The starting design was a 94-residue minibinder set against a Roadblock/LAMTOR2 domain-containing protein from Xanthomonadaceae, possibly a single domain of it.

Target sequence: MDDAQDHFIELLAQLIARANRMLADGRSVPPLGLMLMRDGSVEVSIAADAGEDQLPELLDGLQASLSDRAMHEDAVASCIAYADGDGERIIALLENREHWCATALLPVAGDPPAVDGEAITIEDGGLHVFPASH

Starting binder: SRKRRDEYGFDPEELEERLKKLLRIIRKVTEAYIERFAEENGMTIEELAGNPERVREFLAQLEEFLDKLAKNPSKFEALPEGFDEEELEEFIRQ

The binder's first helix lay across the target's N-terminal helix and the stretch around I120 and I122, presenting L15, L19 and L23 to a largely hydrophobic surface. Binder F10 reached target F8 and W100 from the preceding loop, while the third and fourth helices added peripheral contacts. Every structure and outcome here was computed, and none was tested by experiment. Each trial edited the best binder so far, called the incumbent.

## Trial 1

The edits were R to V at position 2, R to L at position 4 and F to L at position 10. R2 had no lasting contact and R4 only brushed target M1, but F10 nestled among target Q5, F8, W100 and A102. The set was predicted to diminish binding and was dropped. No reliable pose emerged, perhaps because leucine could not fill the ring's place.

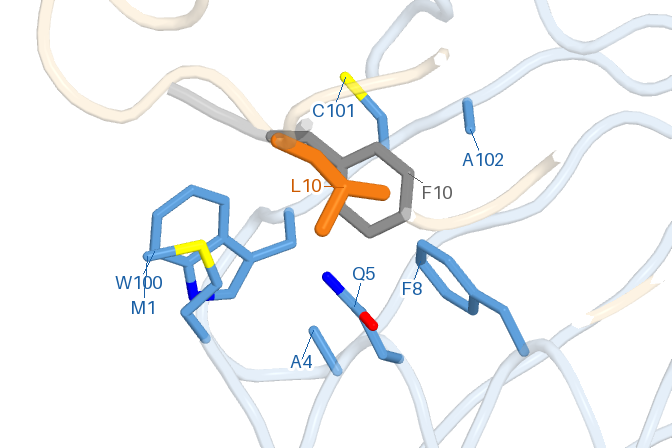
F to L at position 10 near target F8, W100 and A102, with the old side chain gray, the new one orange and target residues blue. Each close-up shows one of several predicted models, with close polar atoms joined by dashes; some don't hold up in repeat predictions, and the text doesn't count them.

## Trial 2

The only edit was L to R at position 59, a third-helix site with no lasting target contact. It was predicted to boost binding, making this the incumbent. R59 formed a salt bridge with target D25, which plausibly outweighed two lost contacts: binder R5 with target W100, and binder R18's hydrogen bond to target Q5.

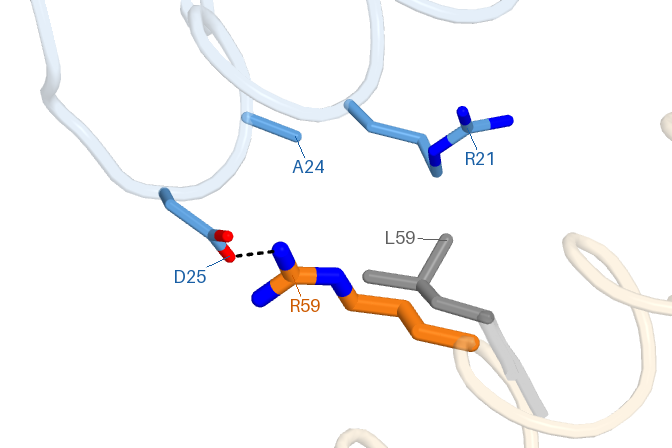
L to R at position 59 near target R21, A24 and D25, with the old binder laid onto the new pose.

## Trial 3

This trial combined Y to S at position 8, V to Y at position 55 and E to N at position 63. Y8 rested on target W100, V55 had no steady partner, and E63 lay against target R21. Together they were expected to help, and all were carried forward.

S8 only grazed W100, Y55 found no partner, and N63 stayed against R21. Binder D11 and L15 gained backbone hydrogen bonds to target Q5, while R59 lost its salt bridge. A better seating near Q5 may explain the gain, but no single edit could be credited.

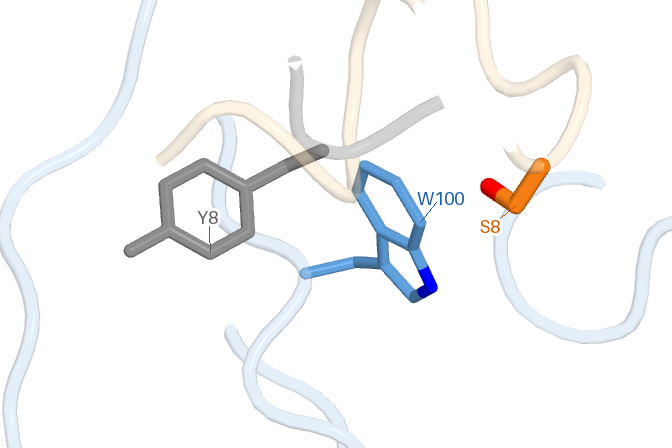
Y to S at position 8 beside target W100, with the old binder laid onto the new pose.

## Trial 4

Next came E to R at position 7, a loop site without a steady contact. Predicted binding barely moved, so the incumbent stayed. R7 skimmed target W100, apparently too lightly to matter.

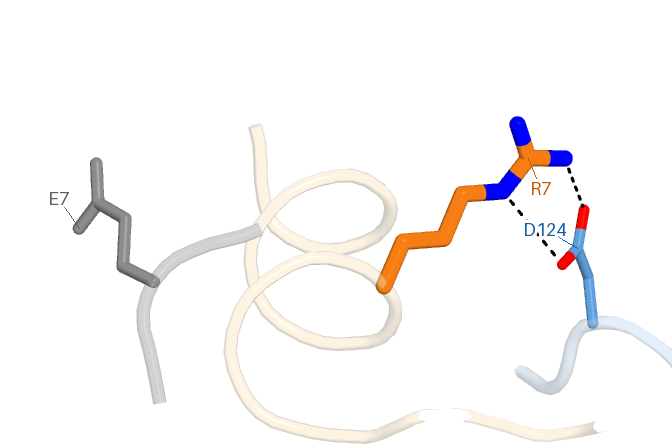
E to R at position 7 near target D124, with the old binder laid onto the new pose.

## Trial 5

The edits were P to L at position 12, which touched target I122, and V to A at position 29, which had no steady partner. They were expected neither to help nor to hurt, and were not kept. Leucine reached on to target E123 and D124, but binder L15 lost its hydrogen bond to target Q5, possibly cancelling any benefit.

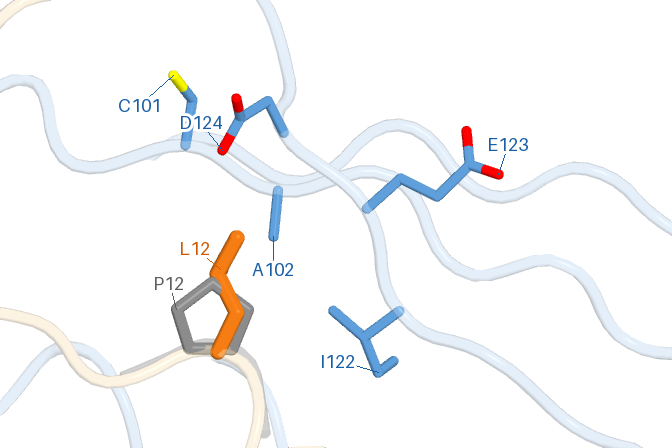
P to L at position 12 beside target I122, E123 and D124.

## Trial 6

This variant carried L to Y at position 19, N to W at position 63 and P to L at position 73. L19 sat among target I9, L12, I16 and I120; N63 met target R21, and P73 met target I9 and E10. The trio was predicted to diminish binding sharply and was discarded. The pose became uncertain. A bulky, polar-tipped tyrosine may have fitted the aliphatic hollow poorly, though the other edits could have contributed.

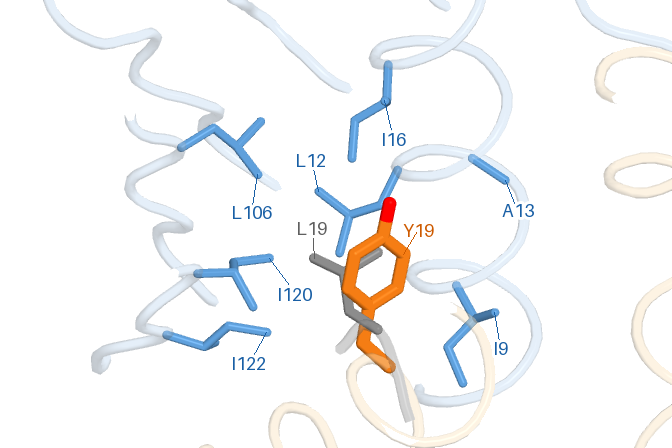
L to Y at position 19 among target I9, L12, I16 and I120.

## Trial 7

The edit was D to S at position 11, whose backbone hydrogen-bonded to target Q5. With no real change in predicted binding, the incumbent remained. Serine kept the bond, as suits a contact made through the main chain.

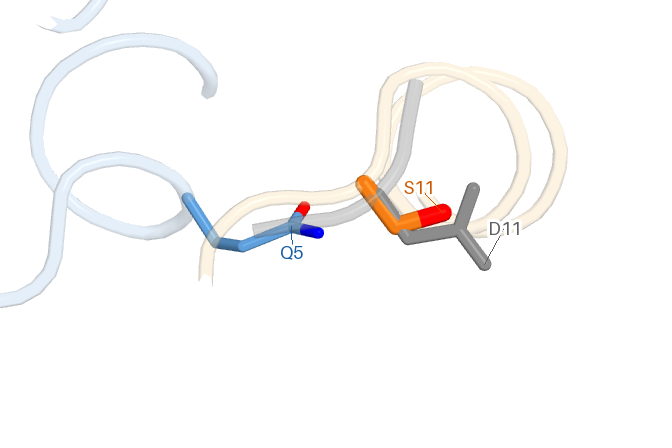
D to S at position 11 beside target Q5.

## Trial 8

A to K at position 78 altered a fourth-helix residue with no regular target contact. Binding was predicted to stay level, and the edit was left behind. Lysine found no partner either, probably lying too far away.

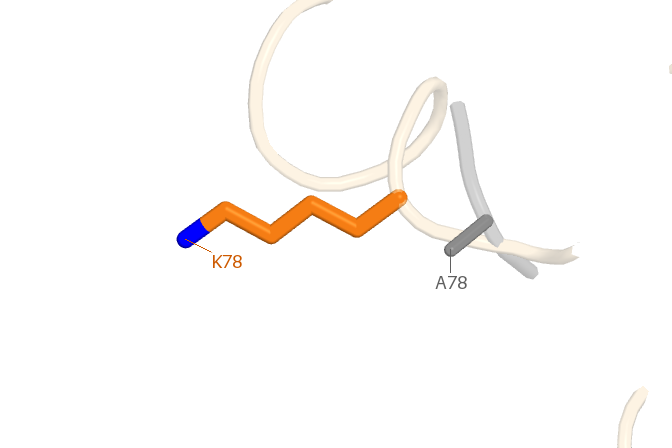
A to K at position 78, with no target residue close enough to draw.

## Trial 9

G to E at position 50 changed a second-helix residue that did not engage the target. This was expected to make little difference and was not adopted. The glutamate likewise stayed clear of the interface.

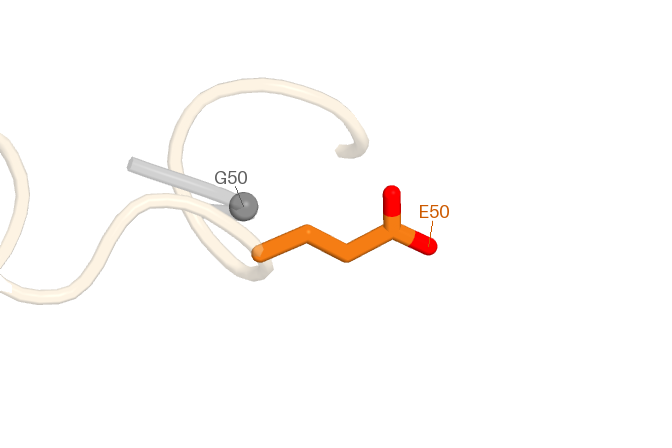
G to E at position 50, with no target residue near enough to show.

## Trial 10

The edits were R to Y at position 2, R to F at position 24 and A to R at position 70. R2 had no steady contact, R24 formed a salt bridge with target E118, and A70 lay against target A13 and Q14. The combination was expected to hurt and was rejected. Neither aromatic residue found a partner, and R70 kept A13 but brought its positive charge near target R21. Repulsion and the missing salt bridge were both plausible causes.

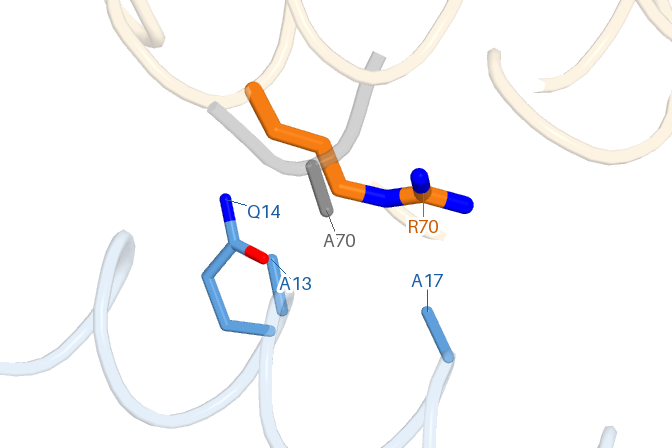
A to R at position 70 near target A13, Q14 and A17.

## Trial 11

Here E to P at position 16 accompanied R to E at position 59. E16 touched target T121 and I122 and hydrogen-bonded to the I122 backbone; R59 now only brushed target N20 and A24. A steep fall in predicted binding ruled the pair out, and no dependable pose remained. Proline may have distorted the main binding helix, and glutamate may have been repelled by target D25.

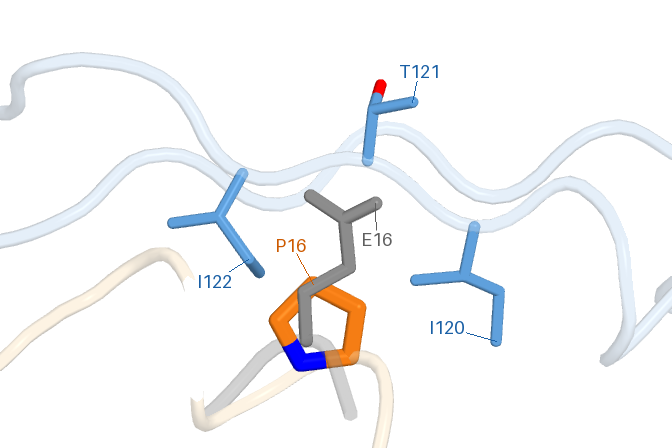
E to P at position 16 beside target I120, T121 and I122.

## Trial 12

This trial joined K to E at position 3, P to L at position 12 and L to N at position 66. K3 leaned on target W100, P12 touched target I122, and L66 had no steady partner. Predicted binding was essentially unchanged, and the incumbent held. E3 left W100, N66 grazed target A17, and leucine again reached target E123 and D124, acidic neighbours that presumably offered it little.

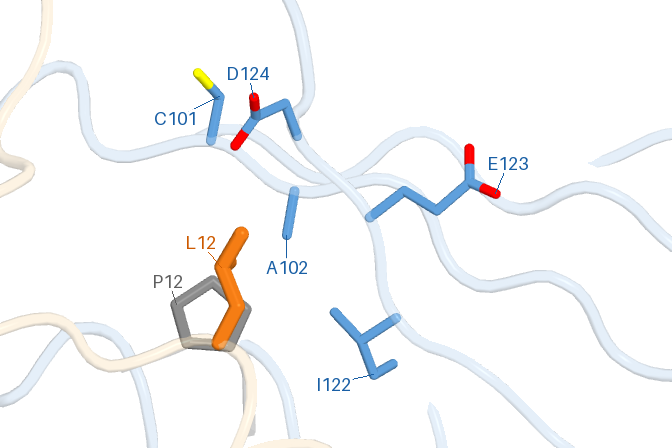
P to L at position 12 near target I122, E123 and D124.

## Trial 13

The edits were L to V at position 19, which contacted target I9, L12, I16 and I120, and L to W at position 23, which contacted target I16 and G117. They were expected to hurt badly and were dropped. Valine no longer reached L12 or I16, while tryptophan left I16 for the target loop from V115 to E118. Hydrogen bonds to target Q5 and I122 also vanished. The hydrophobic centre had probably loosened.

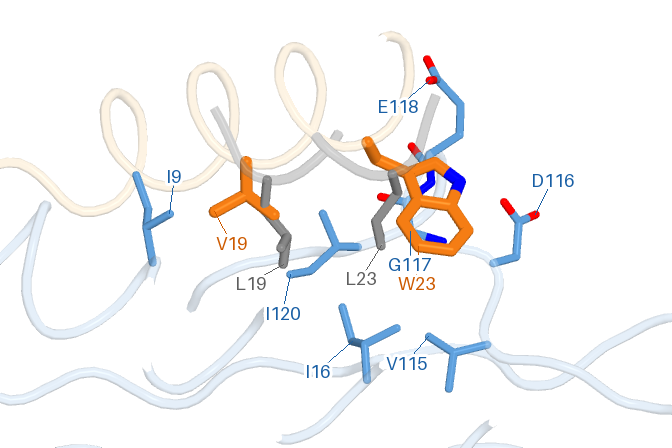
L to V at position 19 and L to W at position 23, near target I9, I16, I120 and the V115 to E118 loop.

## Trial 14

R to Q at position 18 came with L to V at position 22. R18 paired with target D6 and lay along I9, and L22 touched target A13. Binding was predicted to diminish greatly, so neither was kept. Glutamine retained I9 but lost the salt bridge, and valine lost A13, merely brushing I9. Both losses likely loosened the hold on the target helix.

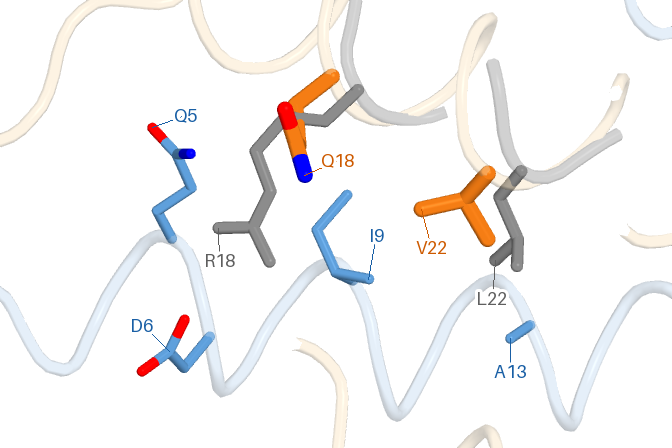
R to Q at position 18 and L to V at position 22, facing target Q5, D6, I9 and A13.

## Trial 15

K to E at position 3 was tried alone, replacing the lysine that leaned on target W100. It left predicted binding much as it was, and the incumbent stayed. E3 made no steady contact, but binder R5 moved against W100, perhaps compensating.

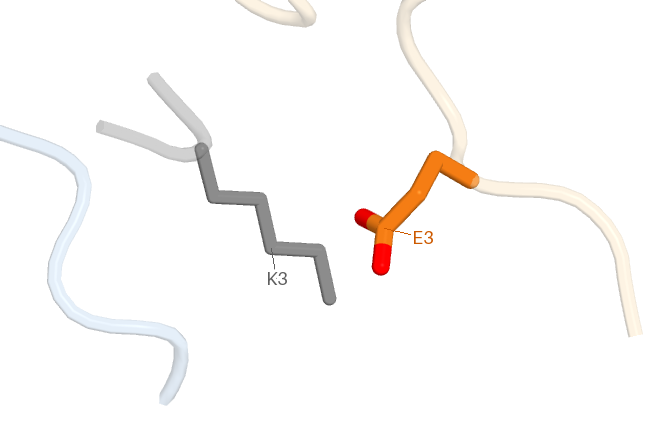
K to E at position 3, with the old binder laid onto the new pose and no target residue close enough to draw.

## Trial 16

The edits were L to Y at position 15 and R to I at position 24. L15 fitted against target F8, I9 and I122, with a backbone hydrogen bond to Q5, and R24 paired with target E118. The pair was predicted to diminish binding severely and was discarded. Without a trustworthy pose, crowding by tyrosine and loss of the charge pair remained only suspects.

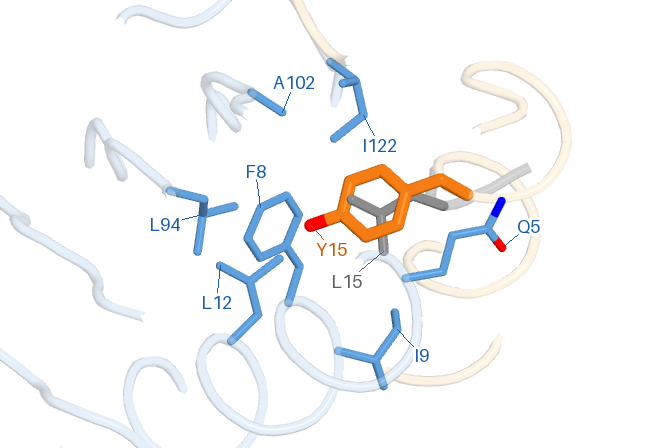
L to Y at position 15 among target F8, I9, L12 and I122.

## Trial 17

This variant combined E to K at position 16, R to I at position 27 and P to T at position 73. E16 held target T121 and I122, R27 grazed target E118, and P73 touched target I9 and E10. The changes were expected to hurt considerably and were rejected. T73 gained a hydrogen bond to E10, but I27 had no partner, and K16 lost the bond to the I122 backbone and only skimmed that region. Weaker contact along this edge may have dominated.

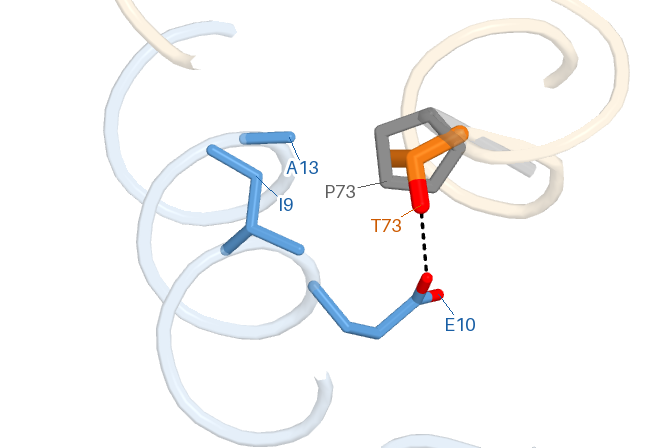
P to T at position 73 beside target I9, E10 and A13.

## Trial 18

The edits were E to P at position 14, R to D at position 18 and K to S at position 20. E14 brushed target Q5, R18 engaged target D6 and I9, and K20 lay on target I120. Predicted binding dropped heavily, leaving the incumbent in place. No credible pose was found. Aspartate facing D6, proline in the helix and a shortened side chain over I120 could each have contributed.

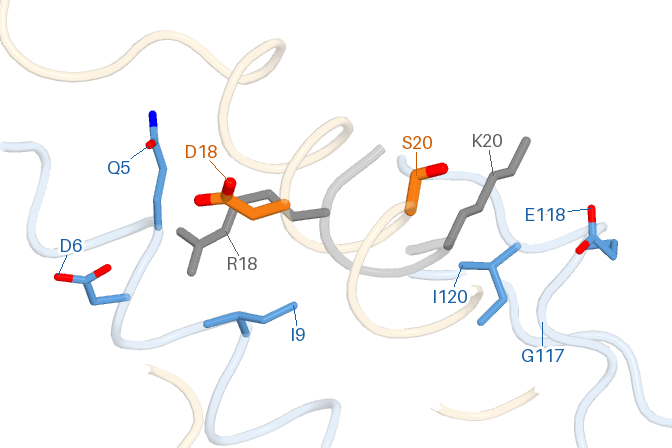
R to D at position 18 and K to S at position 20, near target D6, I9, E118 and I120.

## Trial 19

E to R at position 7 returned alongside L to F at position 22. E7 had no steady contact, and L22 touched target A13. The pair was predicted to boost binding and became the incumbent.

F22 covered both A13 and I16, and R7 settled against target W100. Binder L15 gained target L12 and binder L23 gained target V115, although hydrogen bonds to target Q5 and I122 were lost. Because the arginine alone had been neutral, fuller hydrophobic packing by phenylalanine was the likelier cause, though the two may have cooperated.

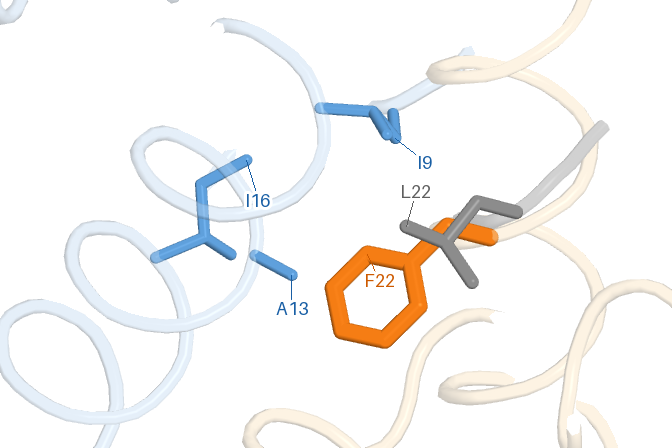
L to F at position 22 against target I9, A13 and I16.

## What the predictions favored

The best design came from trial 19 and carried R7, S8, F22, Y55, R59 and N63. It had a confidently modelled interface and was predicted to bind far better than the start.

Final binder: SRKRRDRSGFDPEELEERLKKFLRIIRKVTEAYIERFAEENGMTIEELAGNPERYREFRAQLNEFLDKLAKNPSKFEALPEGFDEEELEEFIRQ

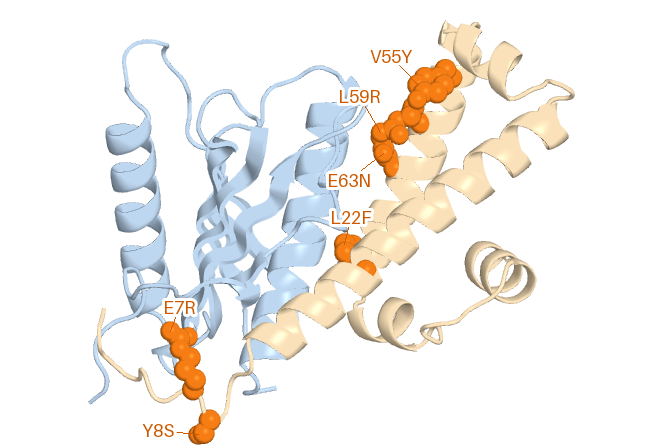
The whole final complex, with the target pale blue, the binder pale orange and side chains that differ from the start as orange spheres.

The predictions favored a continuous hydrophobic face over target F8, I9, L12, I16, I120 and I122. Binder leucines at 15, 19 and 23 supplied it, flanked by phenylalanines at 10, near target W100, and 22, over target A13 and I16. Around the rim, binder R18 paired with target D6 and binder D67 with target R21. Arginine at 59 was expected to help, although its salt bridge did not last. Edits at binder positions 3, 11, 12, 50 and 78 made little predicted difference.

The features to avoid came from combined edits, so each remained an inference: resizing the leucines at 15, 19 and 23, shrinking positions 10 or 22, putting proline at 14 or 16, giving up E16 or R18, and placing a positive charge near target R21.